# Designing a minibinder for GTP cyclohydrolase 1

The target is GTP cyclohydrolase 1 from Caldanaerobacter subterraneus subsp. tengcongensis.

Target sequence: MIDKEKIKKAVREILEAIGEDPDREGLLETPDRVARMYEEIFSGLHTDVKDVIKIFQEDEHQEIILVKDIPLYSMCEHHLLPFIGVAHVAYLPRKGRILGLSKVARIVDVLSKRPQLQERLTSEIADTIMEAVNPLGVAVVIEAEHLCMTMRGVKKPGSKTVTSALRGIFRTDQKARAEVMALINSKR

Starting binder: GSALYTITYDKSKKEYSLSYKGDGEEKSAILSEDEMNEALREEGYDSANDFYFAHYFLFFLVNFFNR

Co-folded model of the target and the binder:
Amino acid sequence: MIDKEKIKKAVREILEAIGEDPDREGLLETPDRVARMYEEIFSGLHTDVKDVIKIFQEDEHQEIILVKDIPLYSMCEHHLLPFIGVAHVAYLPRKGRILGLSKVARIVDVLSKRPQLQERLTSEIADTIMEAVNPLGVAVVIEAEHLCMTMRGVKKPGSKTVTSALRGIFRTDQKARAEVMALINSKR
Amino acid sequence: GSALYTITYDKSKKEYSLSYKGDGEEKSAILSEDEMNEALREEGYDSANDFYFAHYFLFFLVNFFNR
Repeated sequence: MIDKEKIKKAVREILEAIGEDPDREGLLETPDRVARMYEEIFSGLHTDVKDVIKIFQEDEHQEIILVKDIPLYSMCEHHLLPFIGVAHVAYLPRKGRILGLSKVARIVDVLSKRPQLQERLTSEIADTIMEAVNPLGVAVVIEAEHLCMTMRGVKKPGSKTVTSALRGIFRTDQKARAEVMALINSKR
Repeated sequence: GSALYTITYDKSKKEYSLSYKGDGEEKSAILSEDEMNEALREEGYDSANDFYFAHYFLFFLVNFFNR
């Protein structure tokens, strides 16, 4: 569980260290607001992603399952500044084993609500699905903008990072890979 | 097997950072805009831009690191 009183104290010390008056009216509530915000945006630290998984058995005629345009909000562990974008998650079921449709987005949400690296987050989503349902393949694409690159240093607006994690048939079979990427890249 | 492909465009430097990680291998490259456009043309793609970049990046990166 997150220690909100410890966060409030730390935020006050940060305000003092940057030369602000933490007792001025505009900052009186800031430590409490940040502590409550961190409780929300880091809630995935104390959630076991396996607890959100629900598996169903369906018919053996399974095609690629795609959940695209999943909103993604996470915190880069380097500076605790956000990266914001979208995730696309696809898998090809094996022997009819599938995740509940809402659970794909829930996996992304739980793993995103931690201090993260985009590369690690992409791999963790893919690996979680591989472990949960043992599909023939998984493809996870994350496209995000990192605020540490847009507001720090040289101020690099418009910079984007795209990561793709491939497992199983989508790594090894060029035709399967082309099919899943065509689905991910479609505007529908 | 596992694979992770990453591409980042740094607009201020006009550079692309490319990487591959998979099965105990790591490969990376930094390309200027001119080098990226040449590599894309060699693979039969148009010049890069932000929108087309997301469309083509995986196909390009697979071929680039398998050269």

All structures and outcomes here are predictions from a structural model, plausible but not verified by measurement.

## The first strand and its surroundings

What does p.Lys11Ala do in the loop after the binder's first strand?

The design comes out ahead in the prediction and becomes the running best. Lys11 only grazes target Pro157 and Ser159, whereas Ala11 rests against target Gly158 and makes a backbone hydrogen bond to Ser159. Binder Asp10 also meets target Met149. A small side chain probably lets this loop settle closer.

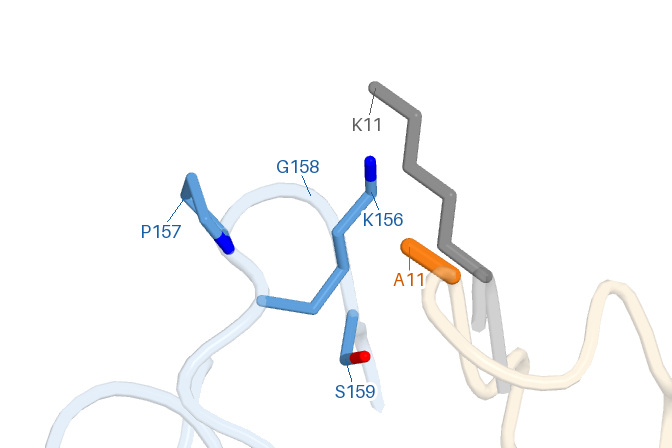
The p.Lys11Ala substitution, with the old side chain gray, the new one orange, and target Lys156, Pro157, Gly158 and Ser159 blue. Dashes in these pictures mark polar contacts in a single prediction; the discussion ignores those that don't recur across predictions.

How does p.Ile7Leu fare within the first strand?

The prediction hardly moves, so Ile7 stays. Both residues pair with target Val162 through the backbone, though leucine loses the packing against it. Elsewhere, backbone hydrogen bonds to target Ser159 and Asn185 disappear, while binder Asp50 gains a salt bridge with target Lys160. These changes may offset each other.

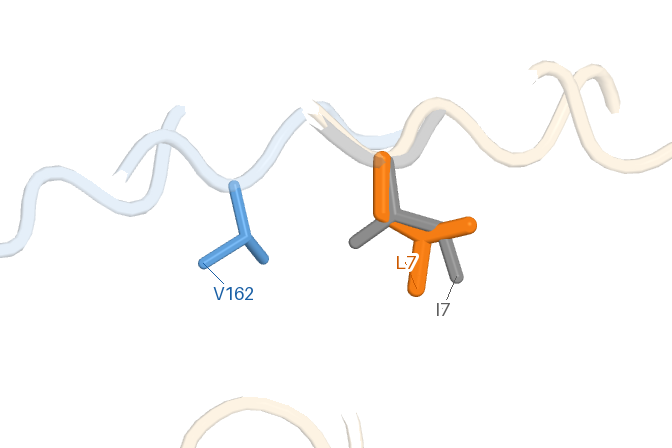
The p.Ile7Leu substitution beside target Val162.

What follows from p.Ser2Trp, near the binder's N-terminus?

By the model, this design is far less likely to bind, and it is dropped. Ser2 lies against target Arg167 and makes a backbone hydrogen bond to target Arg171. With tryptophan, the binder cannot be placed reliably, perhaps because the bulky ring does not fit beside these arginines.

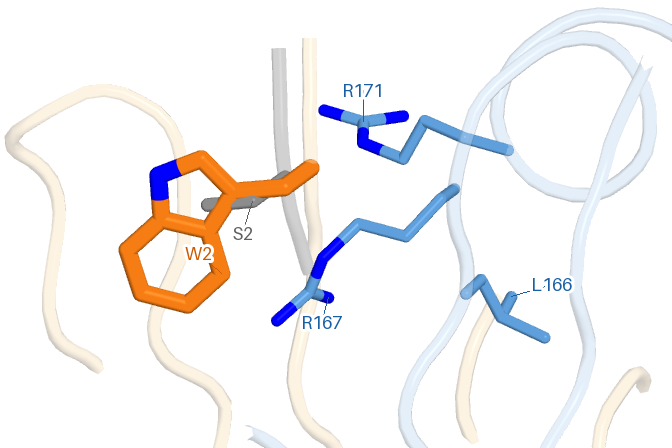
The p.Ser2Trp substitution with target Leu166, Arg167 and Arg171.

How does the first strand take p.Leu4Gln?

The variant falls far behind in the prediction, and Leu4 is kept. Leucine nestles against target Glu119, Thr122 and Ala165, while the glutamine design has no dependable bound arrangement. A polar amide is probably costly to bury where a nonpolar side chain fits.

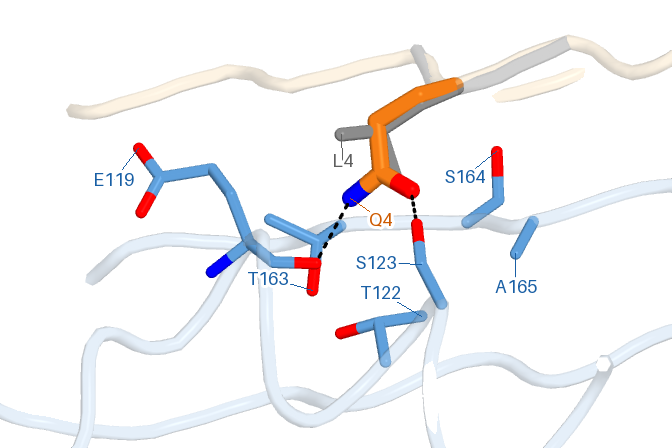
The p.Leu4Gln substitution among target residues including Glu119, Thr122 and Ala165.

What is the effect of p.Phe53Tyr in the binder's second helix?

Binding becomes less likely, by the model, so Phe53 stays. Either ring contacts target Lys160 and Val162. Along the helix, binder Leu58 loses target Leu166 as binder Phe59 gains target Ala182. The added hydroxyl may shift the helix, although the ring's own contacts do not explain the setback.

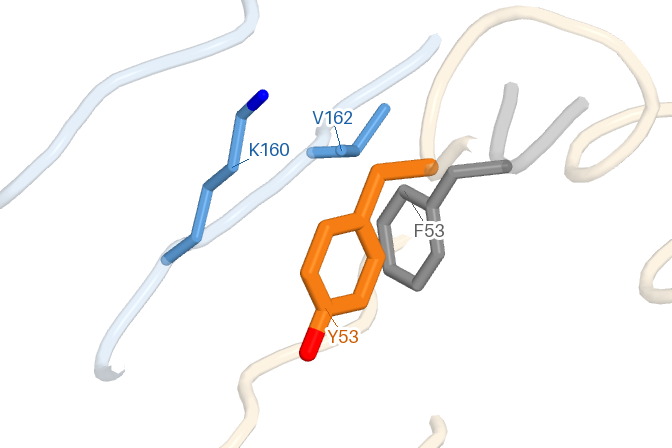
The p.Phe53Tyr substitution beside target Lys160 and Val162.

Back on the first strand, what comes of p.Thr8Asn?

It comes out far behind in the prediction and is discarded. Thr8 both touches and hydrogen-bonds to target Thr161, but with asparagine the model finds no trustworthy placement. Polarity alone seems insufficient: threonine's branched shape also suits a strand and may hold its hydroxyl in position.

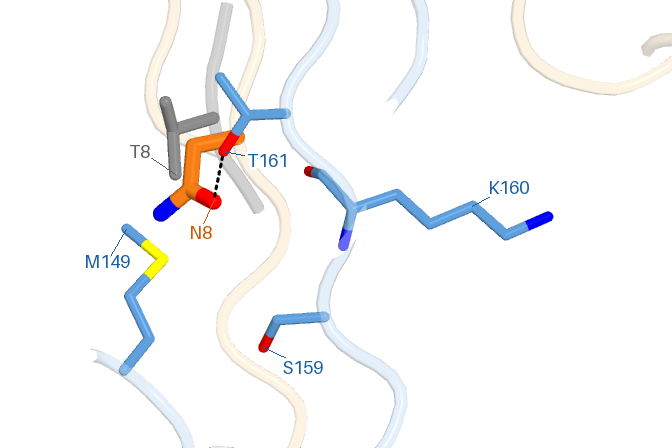
The p.Thr8Asn substitution with target Met149, Ser159, Lys160 and Thr161.

What does p.Tyr5Asn do on the same strand?

The model makes this design less likely to bind, so Tyr5 remains. Asparagine keeps the backbone pairing with target Ser164 and adds a hydrogen bond to it, but gives up tyrosine's contact with target Leu166. Binder Leu4, Ile7 and Phe53 also lose some packing. The new bond and new contacts elsewhere apparently cannot replace the ring.

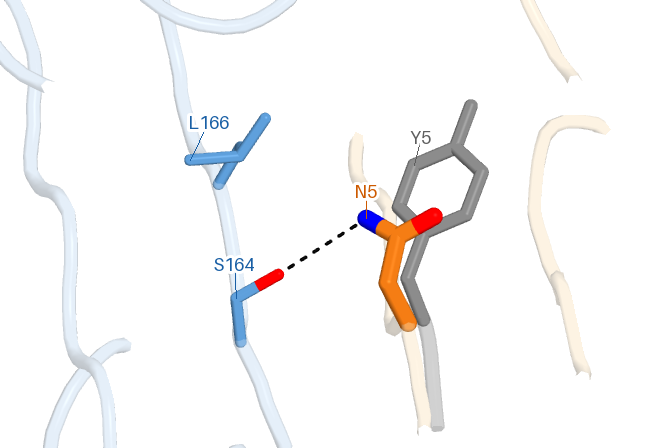
The p.Tyr5Asn substitution beside target Ser164 and Leu166.

What happens when p.Thr6Ser in the first strand accompanies p.Tyr52Ser in a loop?

The pair comes out slightly ahead in the prediction, and both enter the running best. Thr6 lies against target Thr163, whereas Ser6 touches and hydrogen-bonds to target Glu119, which also gains a salt bridge with binder Lys21. Binder position 52 has no consistent target contact before or after. This trial cannot assign the gain to either substitution.

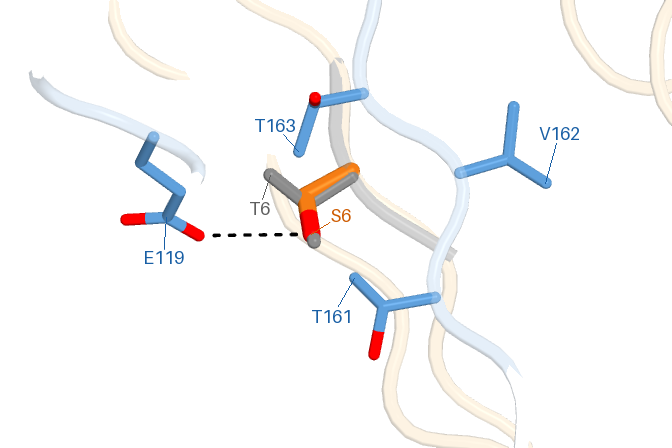
The p.Thr6Ser substitution with target Glu119, Thr161, Val162 and Thr163.

## The second helix and both strands

How does the second helix respond to p.Ala54Leu?

The design is about as likely to bind as before, by the model, and Ala54 stays. Both side chains touch target Val162. Binder Phe51 and His55 gain contacts with target Glu143, and His55 also reaches target His88, so additional contacts need not improve a prediction.

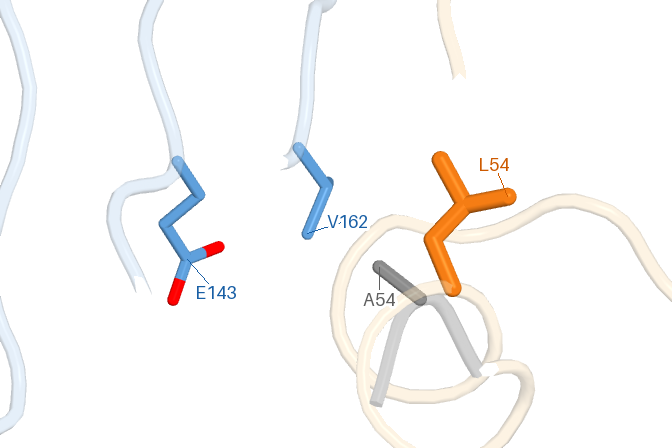
The p.Ala54Leu substitution beside target Glu143 and Val162.

What does p.Tyr20Asp do in the binder's second strand?

It puts the design far behind in the prediction and is rejected. Tyr20 hydrogen-bonds to target Arg171, but the shorter aspartate finds no lasting partner despite its complementary charge. Binder Leu58 also loses target Leu166, and binder Phe59 loses target Ala178 and Met181, although some packing appears elsewhere. The ring may help support the fold that presents the helix.

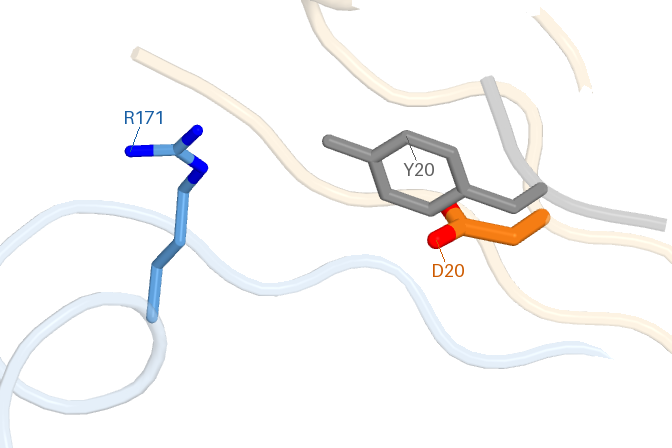
The p.Tyr20Asp substitution with target Arg171.

What is the result of p.Ile7Thr in the first strand?

By the model, the variant is less likely to bind, so isoleucine is retained. Backbone pairing with target Val162 survives, but contacts nearby rearrange: binder Asp10 trades target Met149 for Lys156, and binder Thr8 loses packing against target Thr161. The salt bridge to target Glu119 also goes. Since leucine is tolerated, this position seems to prefer a larger, nonpolar side chain.

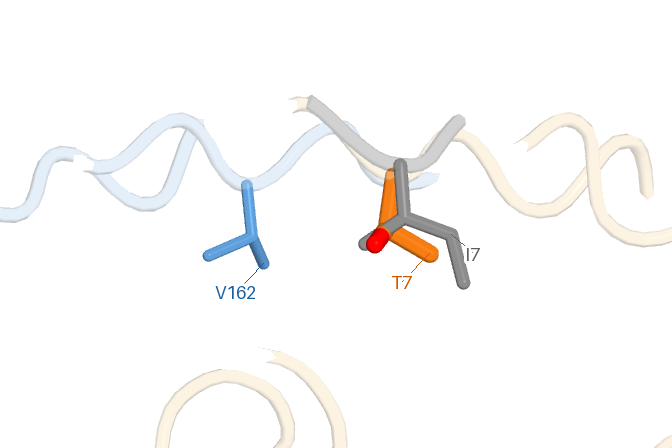
The p.Ile7Thr substitution beside target Val162.

What if p.Ser6Thr restores the original strand residue while binder Ser52 remains?

The prediction is essentially level, and the running best keeps Ser6. Threonine leaves target Glu119 for Thr163. Binder Lys21 loses its salt bridge and binder Tyr20 its hydrogen bond, while binder His55 gains hydrogen bonds to target His88 and Glu143. Ser6 therefore looks dispensable, and the lost hydrogen bond alone probably does not explain the result of p.Tyr20Asp.

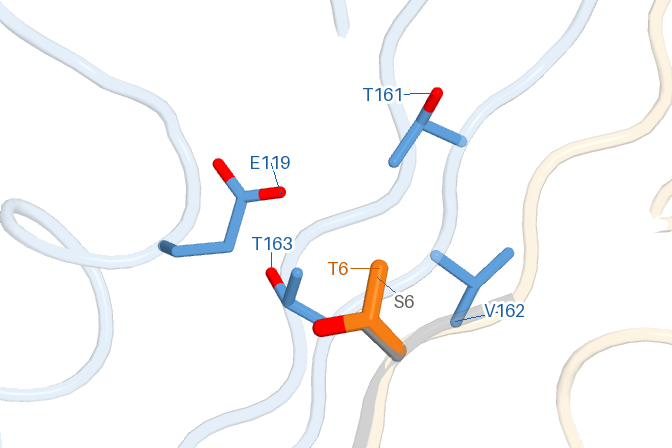
The p.Ser6Thr substitution with target Glu119, Thr161, Val162 and Thr163.

How do p.Ala3Asp in the first strand and p.Asp23Thr in a loop fare together?

They leave the design far less likely to bind, by the model, and neither is kept. Ala3 makes backbone hydrogen bonds with target Leu166 and Arg167 and touches target Arg171, the salt-bridge partner of binder Asp23. The variant cannot be positioned with confidence. A charge crowded into the strand, the removal of the salt bridge, or both could be responsible.

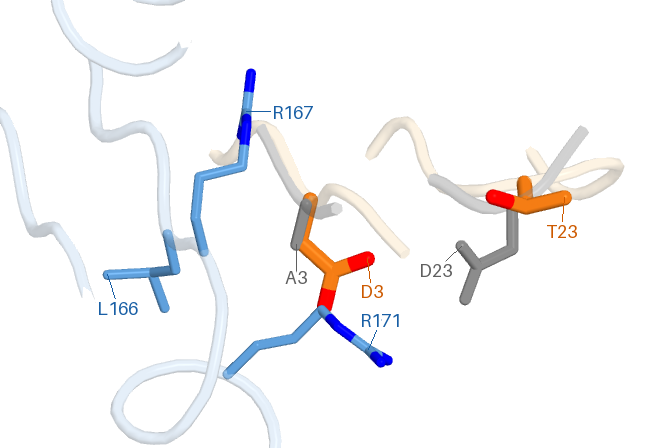
The p.Ala3Asp and p.Asp23Thr substitutions with target Leu166, Arg167 and Arg171.

What comes of p.Phe59Glu in the second helix?

This design comes out ahead in the prediction and takes over as the running best. Phenylalanine lies against target Arg177, Ala178 and Met181. Glutamate exchanges that packing for a salt bridge with Arg177, suggesting that matching the arginine's charge is worth more here than covering it with a ring.

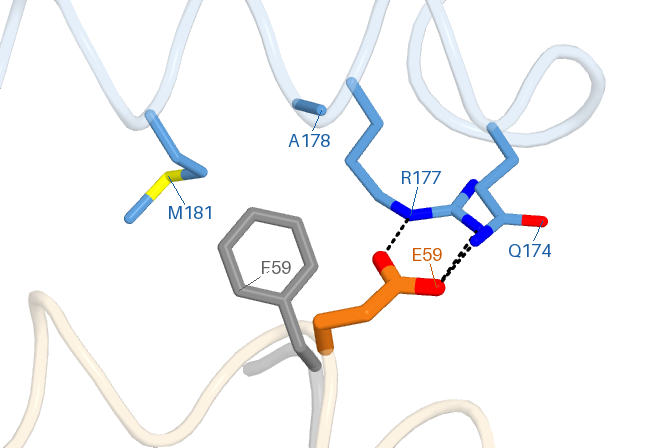
The p.Phe59Glu substitution with target Gln174, Arg177, Ala178 and Met181.

## The loops and the second helix

What does p.Ser12Phe do in the loop after the first strand?

It makes little difference to the prediction, so Ser12 stays. Serine just brushes target Val154 and Ser159, while phenylalanine leans on target Lys155. That contact may be too peripheral to matter.

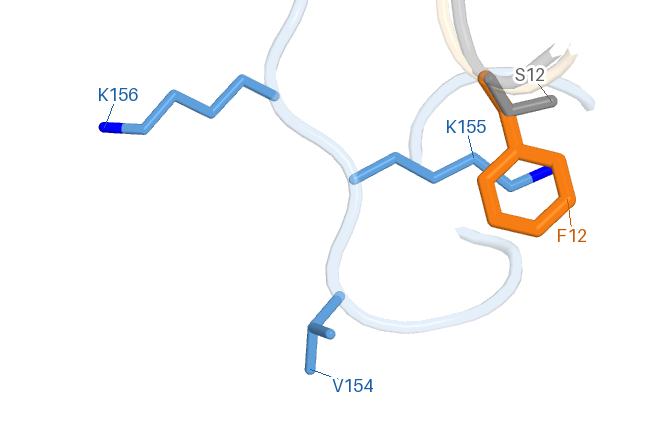
The p.Ser12Phe substitution with target Val154, Lys155 and Lys156.

How does p.Gly1Asp fare at the binder's N-terminus?

The model finds binding about equally likely, and Gly1 remains. Glycine scarcely meets the target, whereas aspartate pairs with the backbone of target Gly168 and touches target Arg171 and Thr172. Meanwhile, binder Phe53 loses target Val162, and binder Lys14 approaches the like-charged target Lys156, possibly cancelling any benefit.

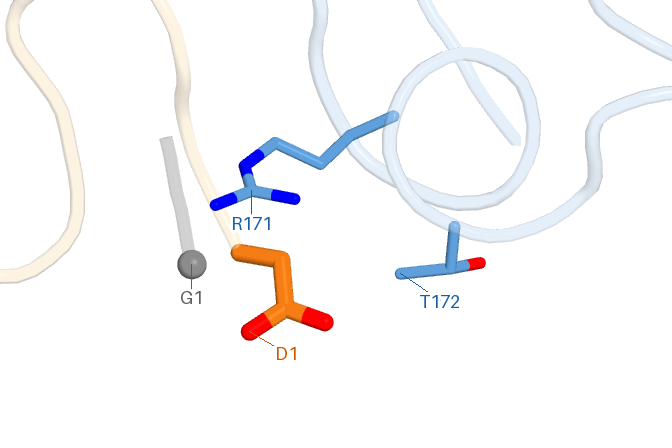
The p.Gly1Asp substitution beside target Arg171 and Thr172.

What is the effect of p.His55Gln in the second helix?

The designs come out roughly even in the prediction, and His55 is kept. Glutamine loses the packing against target Asn185 but retains the backbone hydrogen bond, while binder Phe57 gains target Val162 and Ser164. The histidine ring appears to be replaceable.

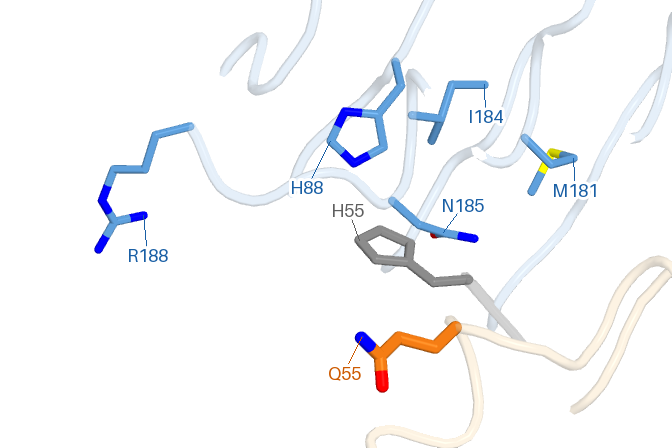
The p.His55Gln substitution among target residues including His88, Met181 and Asn185.

What happens when p.Gly1Asp and p.Ala54Leu are combined?

The result is close to a tie in the prediction, and neither is adopted. Unlike glycine, Asp1 forms a salt bridge with target Arg171. Leu54 exchanges alanine's contact with target Val162 for target His88 and Val141, plus a backbone hydrogen bond to target Asn185. Binder Asp10, Lys21 and His55 lose interactions, which may balance the gains.

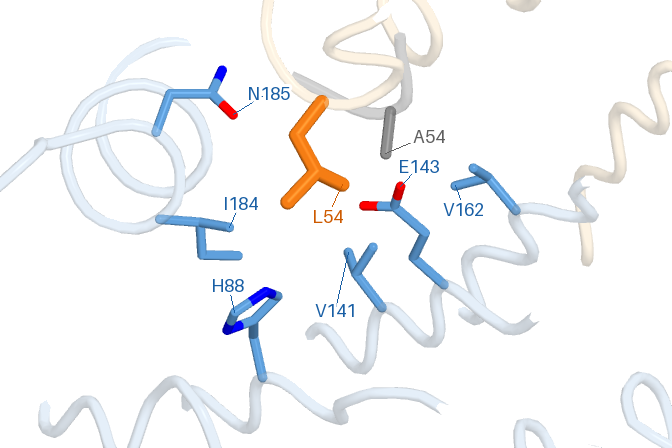
The p.Ala54Leu substitution among target residues including His88, Val141, Val162 and Asn185.

## The whole interface

The overall best design carries p.Thr6Ser, p.Lys11Ala, p.Tyr52Ser and p.Phe59Glu. By the model, it is far more likely to bind than the starting design, and its interface is predicted with moderate confidence.

Final binder: GSALYSITYDASKKEYSLSYKGDGEEKSAILSEDEMNEALREEGYDSANDFSFAHYFLEFLVNFFNR

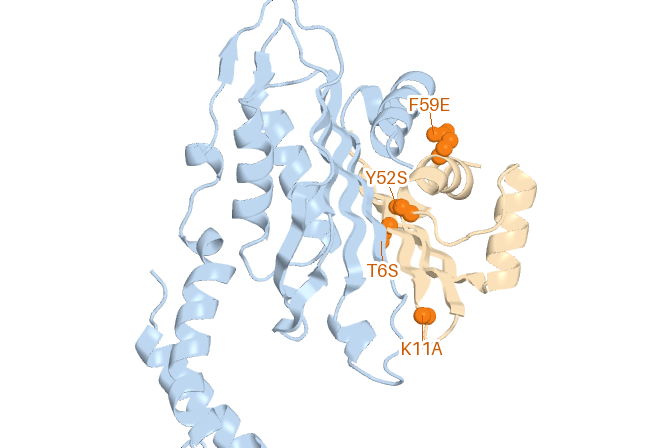
The final complex, with the target pale blue, the binder pale orange, and side chains that differ from the start as orange spheres.

The predictions favor a binder strand whose residues 3, 5, 7 and 9 pair with the backbone of target Leu166, Ser164, Val162 and Lys160. Along that strand, they prefer nonpolar side chains at 4 and 7, tyrosine at 5 and threonine at 8, with serine or threonine acceptable at 6. Small residues suit the flanking positions 2 and 11.

Around the strand, the favored design meets target Arg171 with Tyr20 and Asp23, and target Glu119 with Lys21, though that last bridge seems optional. Its helix sets Phe53 against target Lys160 and Val162, Leu58 against target Leu166 and Met181, and an acidic residue at 59 opposite target Arg177.

In the binder, the predictions discourage a bulky ring at 2, polar replacements at 4 and 7, asparagine at 5 or 8, aspartate at 20, tyrosine at 53, and Asp3 combined with Thr23. They give little reward for extra contacts from positions 1, 12 and 54.